# Editing a nanobody against a PAS domain-containing protein

Our target was a PAS domain-containing protein from Alphaproteobacteria. The site on it was mostly helical, with aromatic and aliphatic side chains lying among both basic and acidic ones.

Here is the target sequence, which may be one domain of the protein: MTVPLSDNCRWNAVIGADTALTNKQAGRILAYWNDLRGDRMAPPRSEVDPLDLFDFLPHLAMIKTADRGGDFQFSLIGTGLSKIYGLVTRQMVSQVDCWEPTREALEEGLRLCAAAKAPVHGEWGRMKTLKNVDVDIEVVLLPISEDGAEVSRILGFHIMEI

And here is the starting binder, a nanobody of 123 residues: QVQLQESGGGLVQAGGSLRLSCTTSGLDLRYYGGSWFRQAPGEEREFVGAIRAGSGKTDYADSVKGRFTISRDNAKNTFYLQMNSLKTEDTAVYYCAADKIGGSRIPSLYDYWGQGTQVTVSS

In silico complex, binder last:
Amino acid sequence: MTVPLSDNCRWNAVIGADTALTNKQAGRILAYWNDLRGDRMAPPRSEVDPLDLFDFLPHLAMIKTADRGGDFQFSLIGTGLSKIYGLVTRQMVSQVDCWEPTREALEEGLRLCAAAKAPVHGEWGRMKTLKNVDVDIEVVLLPISEDGAEVSRILGFHIMEI
Amino acid sequence: QVQLQESGGGLVQAGGSLRLSCTTSGLDLRYYGGSWFRQAPGEEREFVGAIRAGSGKTDYADSVKGRFTISRDNAKNTFYLQMNSLKTEDTAVYYCAADKIGGSRIPSLYDYWGQGTQVTVSS
Repeated sequence: MTVPLSDNCRWNAVIGADTALTNKQAGRILAYWNDLRGDRMAPPRSEVDPLDLFDFLPHLAMIKTADRGGDFQFSLIGTGLSKIYGLVTRQMVSQVDCWEPTREALEEGLRLCAAAKAPVHGEWGRMKTLKNVDVDIEVVLLPISEDGAEVSRILGFHIMEI
Repeated sequence: QVQLQESGGGLVQAGGSLRLSCTTSGLDLRYYGGSWFRQAPGEEREFVGAIRAGSGKTDYADSVKGRFTISRDNAKNTFYLQMNSLKTEDTAVYYCAADKIGGSRIPSLYDYWGQGTQVTVSS
């Protein structure tokens, strides 16, 4: 039986914008997002400048909310993430043909982020790449909002150790 | 092998100006942003301002906004802090720092720090 997301090595948690994350790169991305938003719930997509994030782009994804937060769609995916998810631009997350526990972890994290309207931190231990290679994944999911009320997109940053 | 070195500190009368320089080696400033922090005796290190790596967008503490300007010269591998209309409360050791994104007010996120330069503003 496949181990569910609630096991000890796989989790997502809603976090505060000023949470001190142990991984320094995760902390940098969270601080960047927090600075952009100021005191708003989340920044709009237009304020996220890919030039500011240049060295991180291979590890980033931009994911649109769909179905009122019931599903999500990849709009942009960094080149380093294809070993996990494949070439998935414009695909619905629920339909991605990758290792199922990884897709389920992402889906849970995205739903938490959209519902809580807050950052999500995840640690997804003992995952598999598309080539069945073991990988540990740390993720920060950051809400993006155009209207200041609903999450329209989620900026995902992935840290992978193979 | 990355090094940051501040210069340009000194004694200045209130209302005066100084320009601090932060010369870097071992960094490519197209991909690093910079910041300035300051620390007065007995106080915690305080954010002064920052410049982001890519966009060059700047941010400043409220206490210095309109008086201080951060810039960079990538050909010289140098960040600058132009300080105008100096006040006695600007007296501190000024530190530069560099990080891949830059722009953060949080000191613990910066990988590289200079040794500091003293700025003293007399009345």

Numbering runs sequentially along each chain, with no antibody scheme. Every structure and binding outcome here came from computation, with nothing measured.

At the start, the binder's CDR3 loop met target K24, R28, Y32, L53, D55 and F56. CDR2 lay against target Y32, D35 and D52, and CDR1 reached target F54. A script chose the edits, and each mutant was built on and compared with the best design so far, which we'll call the baseline.

## L109W

Let's begin in CDR3, where binder L109 rested against target R28 and made a backbone hydrogen bond to it. L109W made the nanobody bind worse in the prediction, so we kept the starting design. The mutant could not be placed reliably on the target; perhaps the indole was too bulky beside R28.

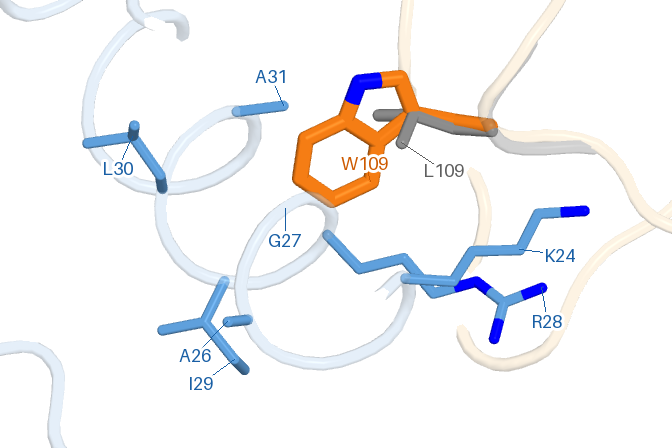
L109W overlaid on the baseline pose near target K24, G27, R28 and A31, with the old side chain gray, the new one orange and target residues blue. Dashes in these pictures mark polar contacts in a single prediction; the text counts only contacts that most of the models share.

## D99E

Binder D99 also lay against target R28, forming a salt bridge. The D99E mutant was predicted to bind more strongly than the baseline, and took its place. E99 kept the salt bridge, though without the packing at this stage. Glutamate's extra methylene may have let the charges meet at a more comfortable angle.

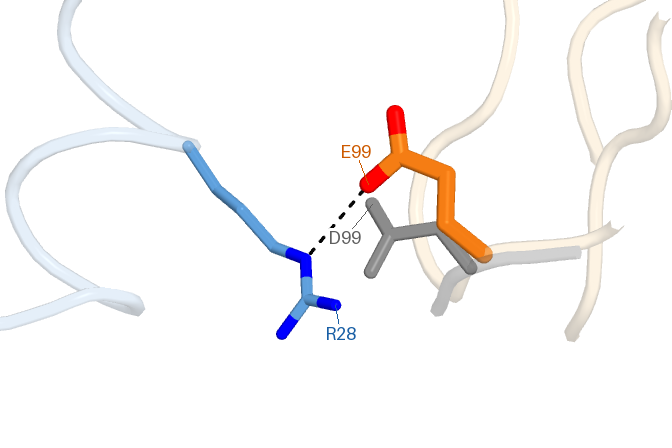
D99E beside target R28.

## R52S

Over in CDR2, binder R52 leaned on target Y32 and D52. R52S greatly weakened predicted binding and was dropped. No dependable model of the complex emerged, but serine presumably lacked both the reach and the positive charge that suited this acidic neighborhood.

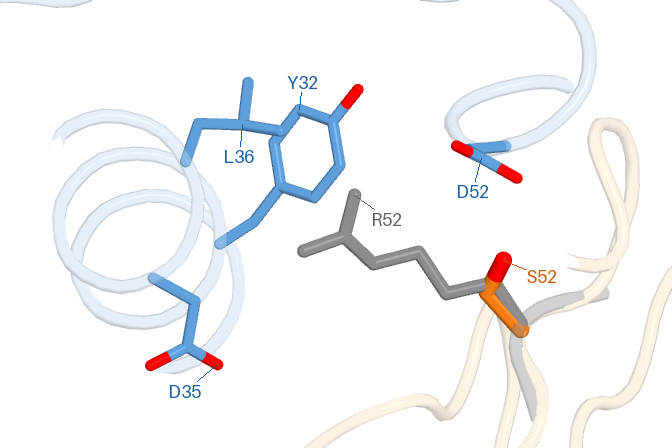
R52S laid onto the baseline pose, with target Y32, D35, L36 and D52.

## R52E and I101Y

This mutant paired R52E, at that same contact with target Y32 and D52, with I101Y. Binder I101 had nestled among target R28, Y32, L53 and F56. The computed consequence for complex formation was a large loss, and neither edit stayed. The binding geometry was uncertain. Glutamate might have been repelled by the target's acids, or tyrosine might have crowded its neighbors; we couldn't separate the two.

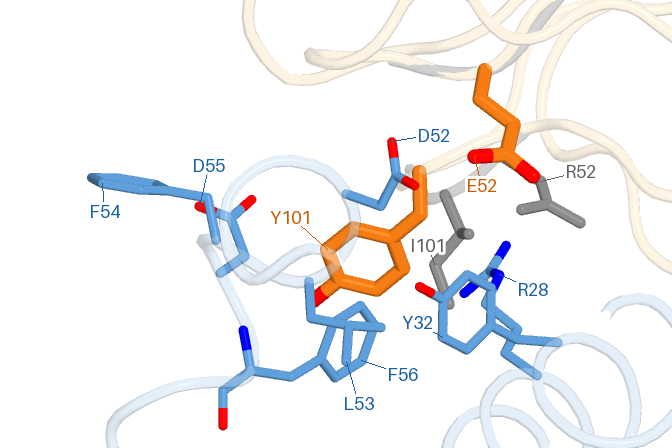
R52E and I101Y superimposed on the baseline pose, near target R28, Y32, D52, L53 and F56.

## K100F and G103E

Binder K100 lay along target D55 and F56 and formed a salt bridge with D55, while binder G103 just grazed target D35. With K100F and G103E together, predicted affinity went sharply down, and the baseline stood. We had no trustworthy structure to inspect. Phenylalanine could not have kept the salt bridge, and glutamate would have put an acid near D35, so either may have hurt.

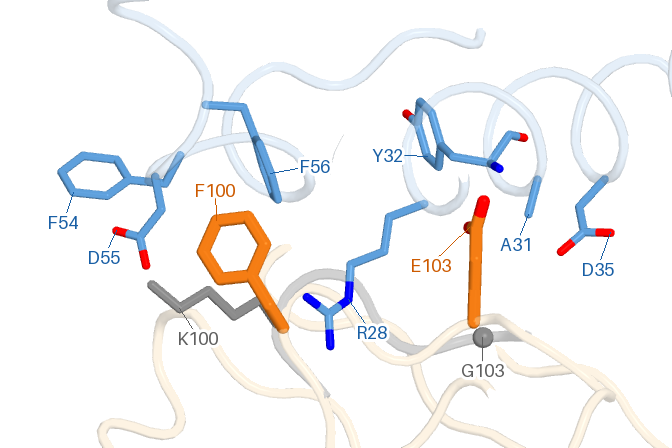
K100F and G103E overlaid on the baseline pose, with target Y32, D35, D55 and F56.

## D111L

Binder D111 formed salt bridges with target K24 and R28. In our computational screen, D111L was predicted to weaken binding greatly, so aspartate stayed. The mutant had no well-defined position on the target. The likely cost was the carboxylate, since leucine offered that basic patch no countercharge.

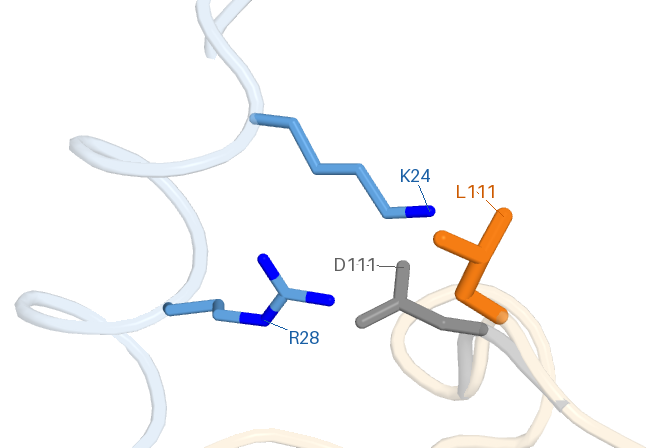
D111L laid onto the baseline pose beside target K24 and R28.

## L109Q

Back to binder L109, with its packing and backbone hydrogen bond to target R28. L109Q made the nanobody a far worse binder in the model and was set aside. Its placement was unreliable, but a polar amide was plausibly a poor substitute for leucine against the hydrocarbon stretch of R28.

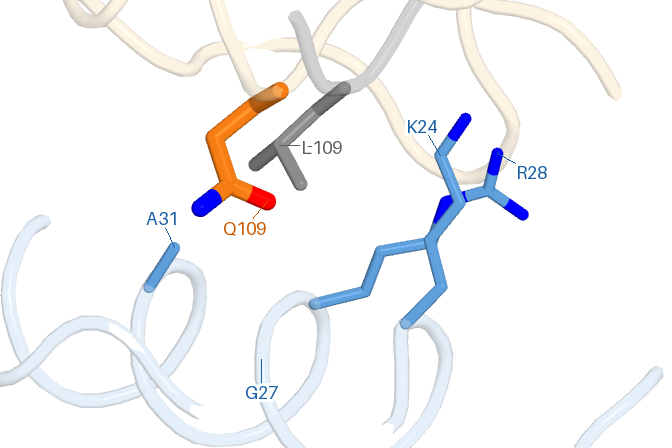
L109Q with target K24, G27, R28 and A31.

## A53S

Binder A53 made only glancing contact with target D52. The A53S mutant was expected to bind more strongly than the baseline, and the edit was carried forward with D99E. S53 formed a hydrogen bond to the backbone of D52. That probably explained the gain, as serine supplied a hydroxyl with little added bulk.

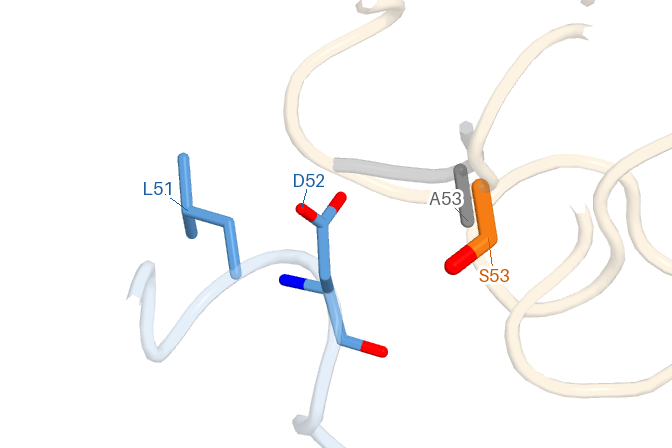
A53S beside target L51 and D52.

## R52K and S104I

Binder R52 still rested on target Y32 and D52, and binder S104 brushed target D35. Together, R52K and S104I weakened predicted binding, and we kept the baseline.

K52 held the same partners, and I104 settled against target A31 and Y32. Binder I101 gained contact with target I29, and binder R105 with target D35. However, binder S53 lost its hydrogen bond, and binder K100 came away from target F56. Those losses may have outweighed the gains, or lysine may have been an imperfect stand-in for arginine.

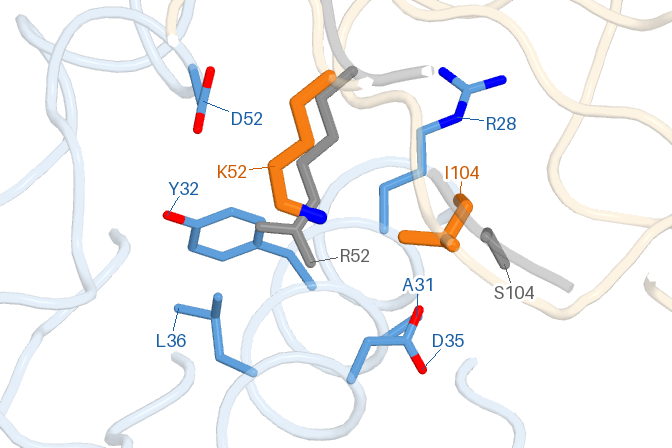
R52K and S104I with target A31, Y32, D35 and D52.

## S104I and L109I

Here S104I came with L109I, at binder positions that had respectively skimmed target D35 and held target R28. The modelled consequence for complex formation was essentially no difference, so the baseline remained.

I109 preserved leucine's contacts, and I104 lay against target A31, Y32 and D35. Binder I101 reached target I29, and binder R52 traded contact with target Y32 for a salt bridge to D35. Meanwhile, binder D59 came near the like charge of D35, and the S53 hydrogen bond and K100 packing on target F56 again disappeared from the binder. The changes may simply have cancelled.

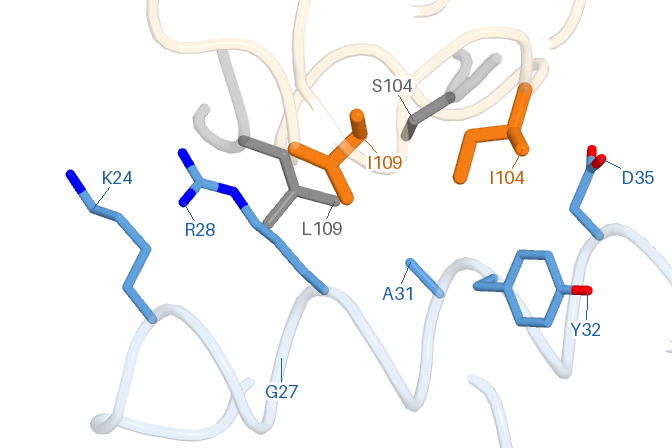
S104I and L109I with target R28, A31, Y32 and D35.

## R52Y and S55V

Binder S55 hydrogen-bonded to target D52 through both backbone and side chain, close to where binder R52 met target Y32 and D52. With R52Y and S55V, computed affinity fell steeply, and both were discarded. The complex could not be modelled with confidence. One edit removed a positive charge and the other a hydroxyl, and either could have loosened the hold on D52.

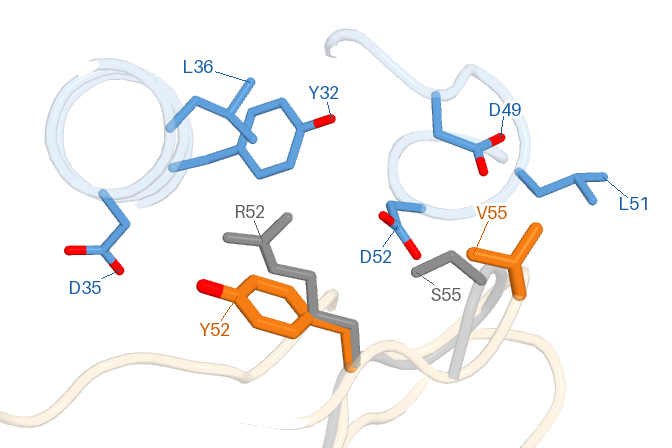
R52Y and S55V superimposed on the baseline pose, near target Y32, D35, D49 and D52.

## S104I and I106D

Binder S104 and I106 had only marginal contacts, with target D35 and A31 respectively. In our screen, S104I with I106D was predicted to strengthen binding, and this mutant became the baseline.

I104 fitted against target R28, A31 and Y32, while D106 made no lasting contact. Binder I101 reached target I29, and binder R105 gained packing and a backbone hydrogen bond with target D35, although binder S53 lost its hydrogen bond. The added hydrophobic contact plausibly helped, but S104I had fared differently with other partners, so we couldn't credit it alone.

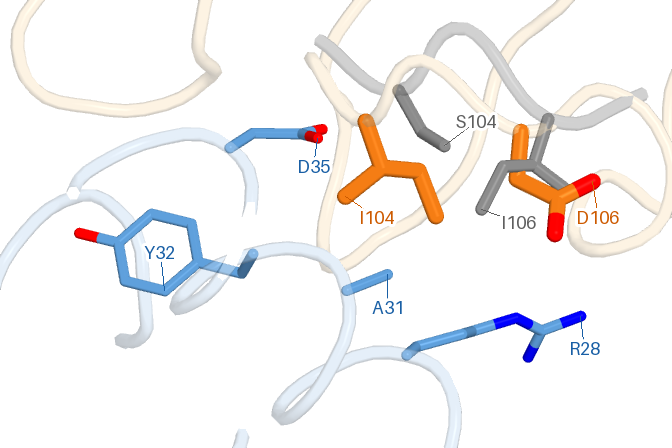
S104I and I106D with target R28, A31, Y32 and D35.

## G54T

Binder G54 made a backbone hydrogen bond to target D52. G54T made the nanobody bind far worse in the prediction, so glycine stayed. T54 touched target L51, but the backbone bonds from binder positions 54 and 55 to D52 were gone, and binder I104 left target Y32. The turn probably needed glycine's small size or conformational freedom.

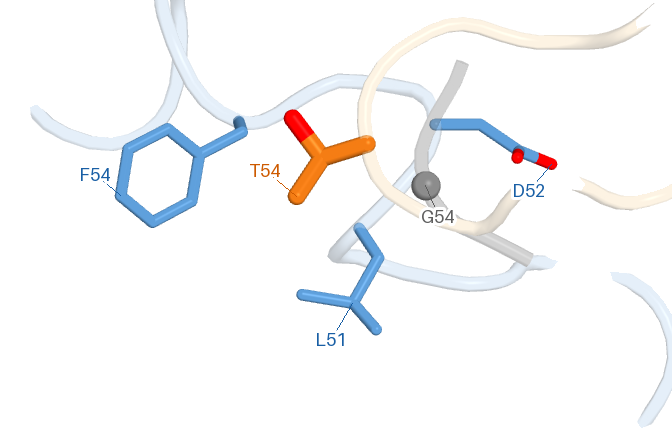
G54T beside target L51, D52 and F54.

## G54Y and R105K

G54Y replaced that same glycine at target D52, while R105K changed a binder residue with packing and a backbone hydrogen bond to target D35. This mutant was predicted to bind far less strongly than the baseline and was not kept.

Y54 spread over target L51, F54 and D55, hydrogen-bonding to D55, and binder R52 and K57 gained salt bridges to D52. But K105 scarcely reached D35, and binder S55 lost its backbone bond. Binder Y31 and I104 also let go of target F54 and Y32, respectively. The resemblance to G54T suggested a disturbed turn, though R105K may have contributed.

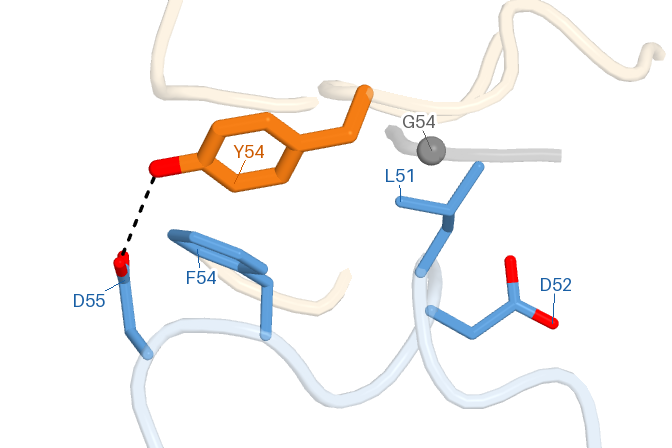
G54Y with target L51, D52, F54 and D55.

## I101L

Binder I101 now sat among target R28, I29, Y32 and F56. I101L weakened modelled binding, and isoleucine was retained. Leucine kept those neighbors and added target L53, while binder L109 gained target G27 and binder I104 lost R28. The contacts didn't clearly explain the decline.

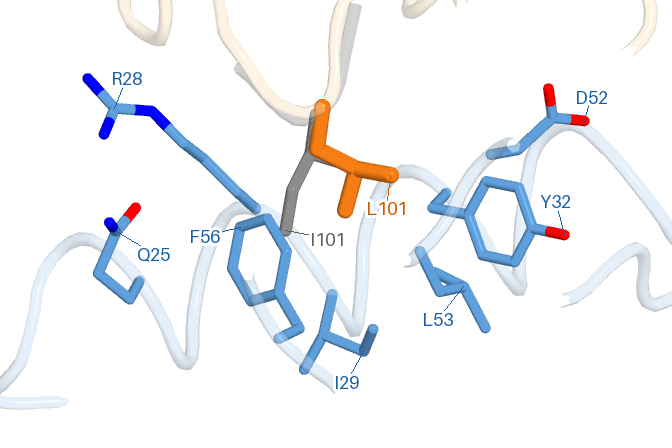
I101L among target R28, I29, Y32, L53 and F56.

## L29F and L109I

Binder L29, in CDR1, had no persistent contact with the target, whereas binder L109 held target R28. For L29F with L109I, the predicted consequence was a gain in binding, and both edits entered the baseline.

F29 likewise made no stable contact, and I109 kept the packing and backbone bond. Elsewhere, binder R52 gained salt bridges with target D35 and D52, as binder D59 drew near the like-charged D35. Binder Y31, I104 and R105 lost packing against target F54, R28 and D35, respectively. A shift in the loops may have favored those bridges, but neither edit was tested alone.

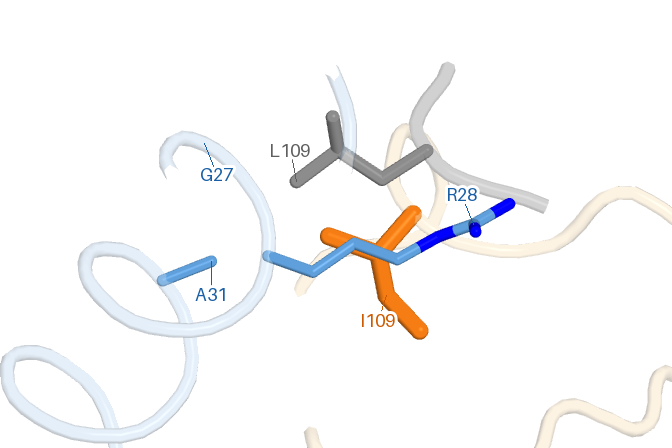
L109I beside target G27, R28 and A31.

## I101M and D106Y

In this baseline, binder I101 contacted target R28, I29, Y32, L53 and F56, and binder D106 lightly brushed target A31. With I101M and D106Y, predicted affinity dropped a long way, and the baseline held. M101 kept the same partners, while Y106 lay against target A31, N34 and D35 and hydrogen-bonded to N34. Those contacts didn't account for the loss, and either edit could have caused it.

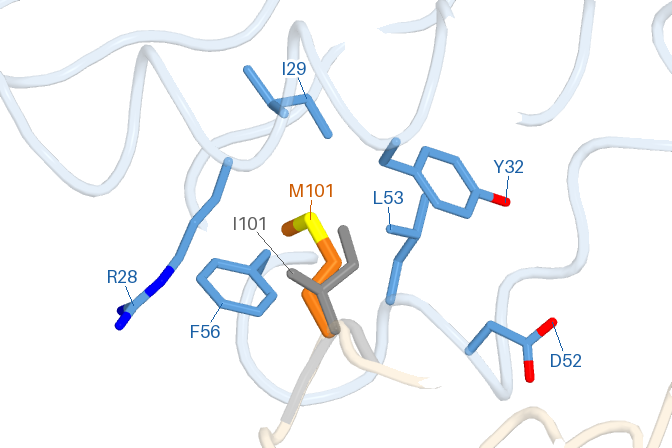
I101M among target R28, I29, Y32, L53 and F56.

## The final design

The best design carried L29F, A53S, D99E, S104I, I106D and L109I. It was predicted to bind far better than the start, with a confidently modelled interface.

Here is its sequence: QVQLQESGGGLVQAGGSLRLSCTTSGLDFRYYGGSWFRQAPGEEREFVGAIRSGSGKTDYADSVKGRFTISRDNAKNTFYLQMNSLKTEDTAVYYCAAEKIGGIRDPSIYDYWGQGTQVTVSS

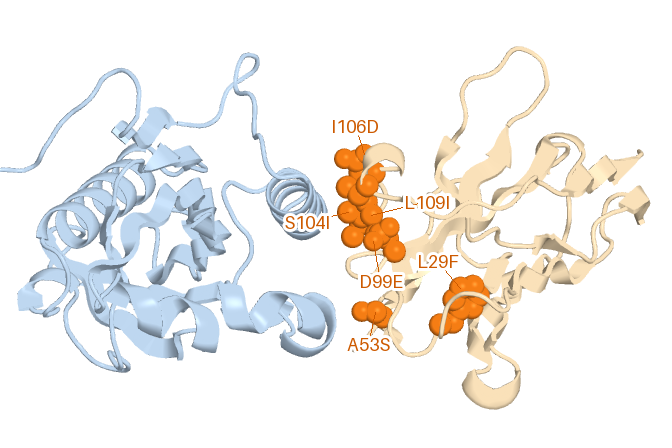
The whole final complex, with the target pale blue, the binder pale orange and side chains that differ from the start as orange spheres.

## What this target wanted from a binder

So what did the predictions favor? At the target's basic patch, they favored acids: binder E99 facing target R28, and binder D111 facing target K24 and R28. Beside them, binder position 109 suited leucine or isoleucine.

In the middle, they favored isoleucine at binder 101, against target I29, Y32, L53 and F56, where even leucine did worse. Binder I104 extended the nonpolar contact to target A31, though it, like binder F29, D106 and I109, was only ever tested as part of a pair.

On the target's acidic side, they favored positive charges and hydrogen-bond donors. Binder R52 bridged target D35 and D52, binder K100 paired with target D55, and binder R105 made a backbone bond to D35. The binder's small S53, G54 and S55 formed the turn beside D52.

The predictions argued against tryptophan or glutamine at binder 109, a nonpolar residue at 111, and replacing binder R52 or G54. Extra contacts did not make up for losing the CDR2 backbone's hydrogen bonds to target D52.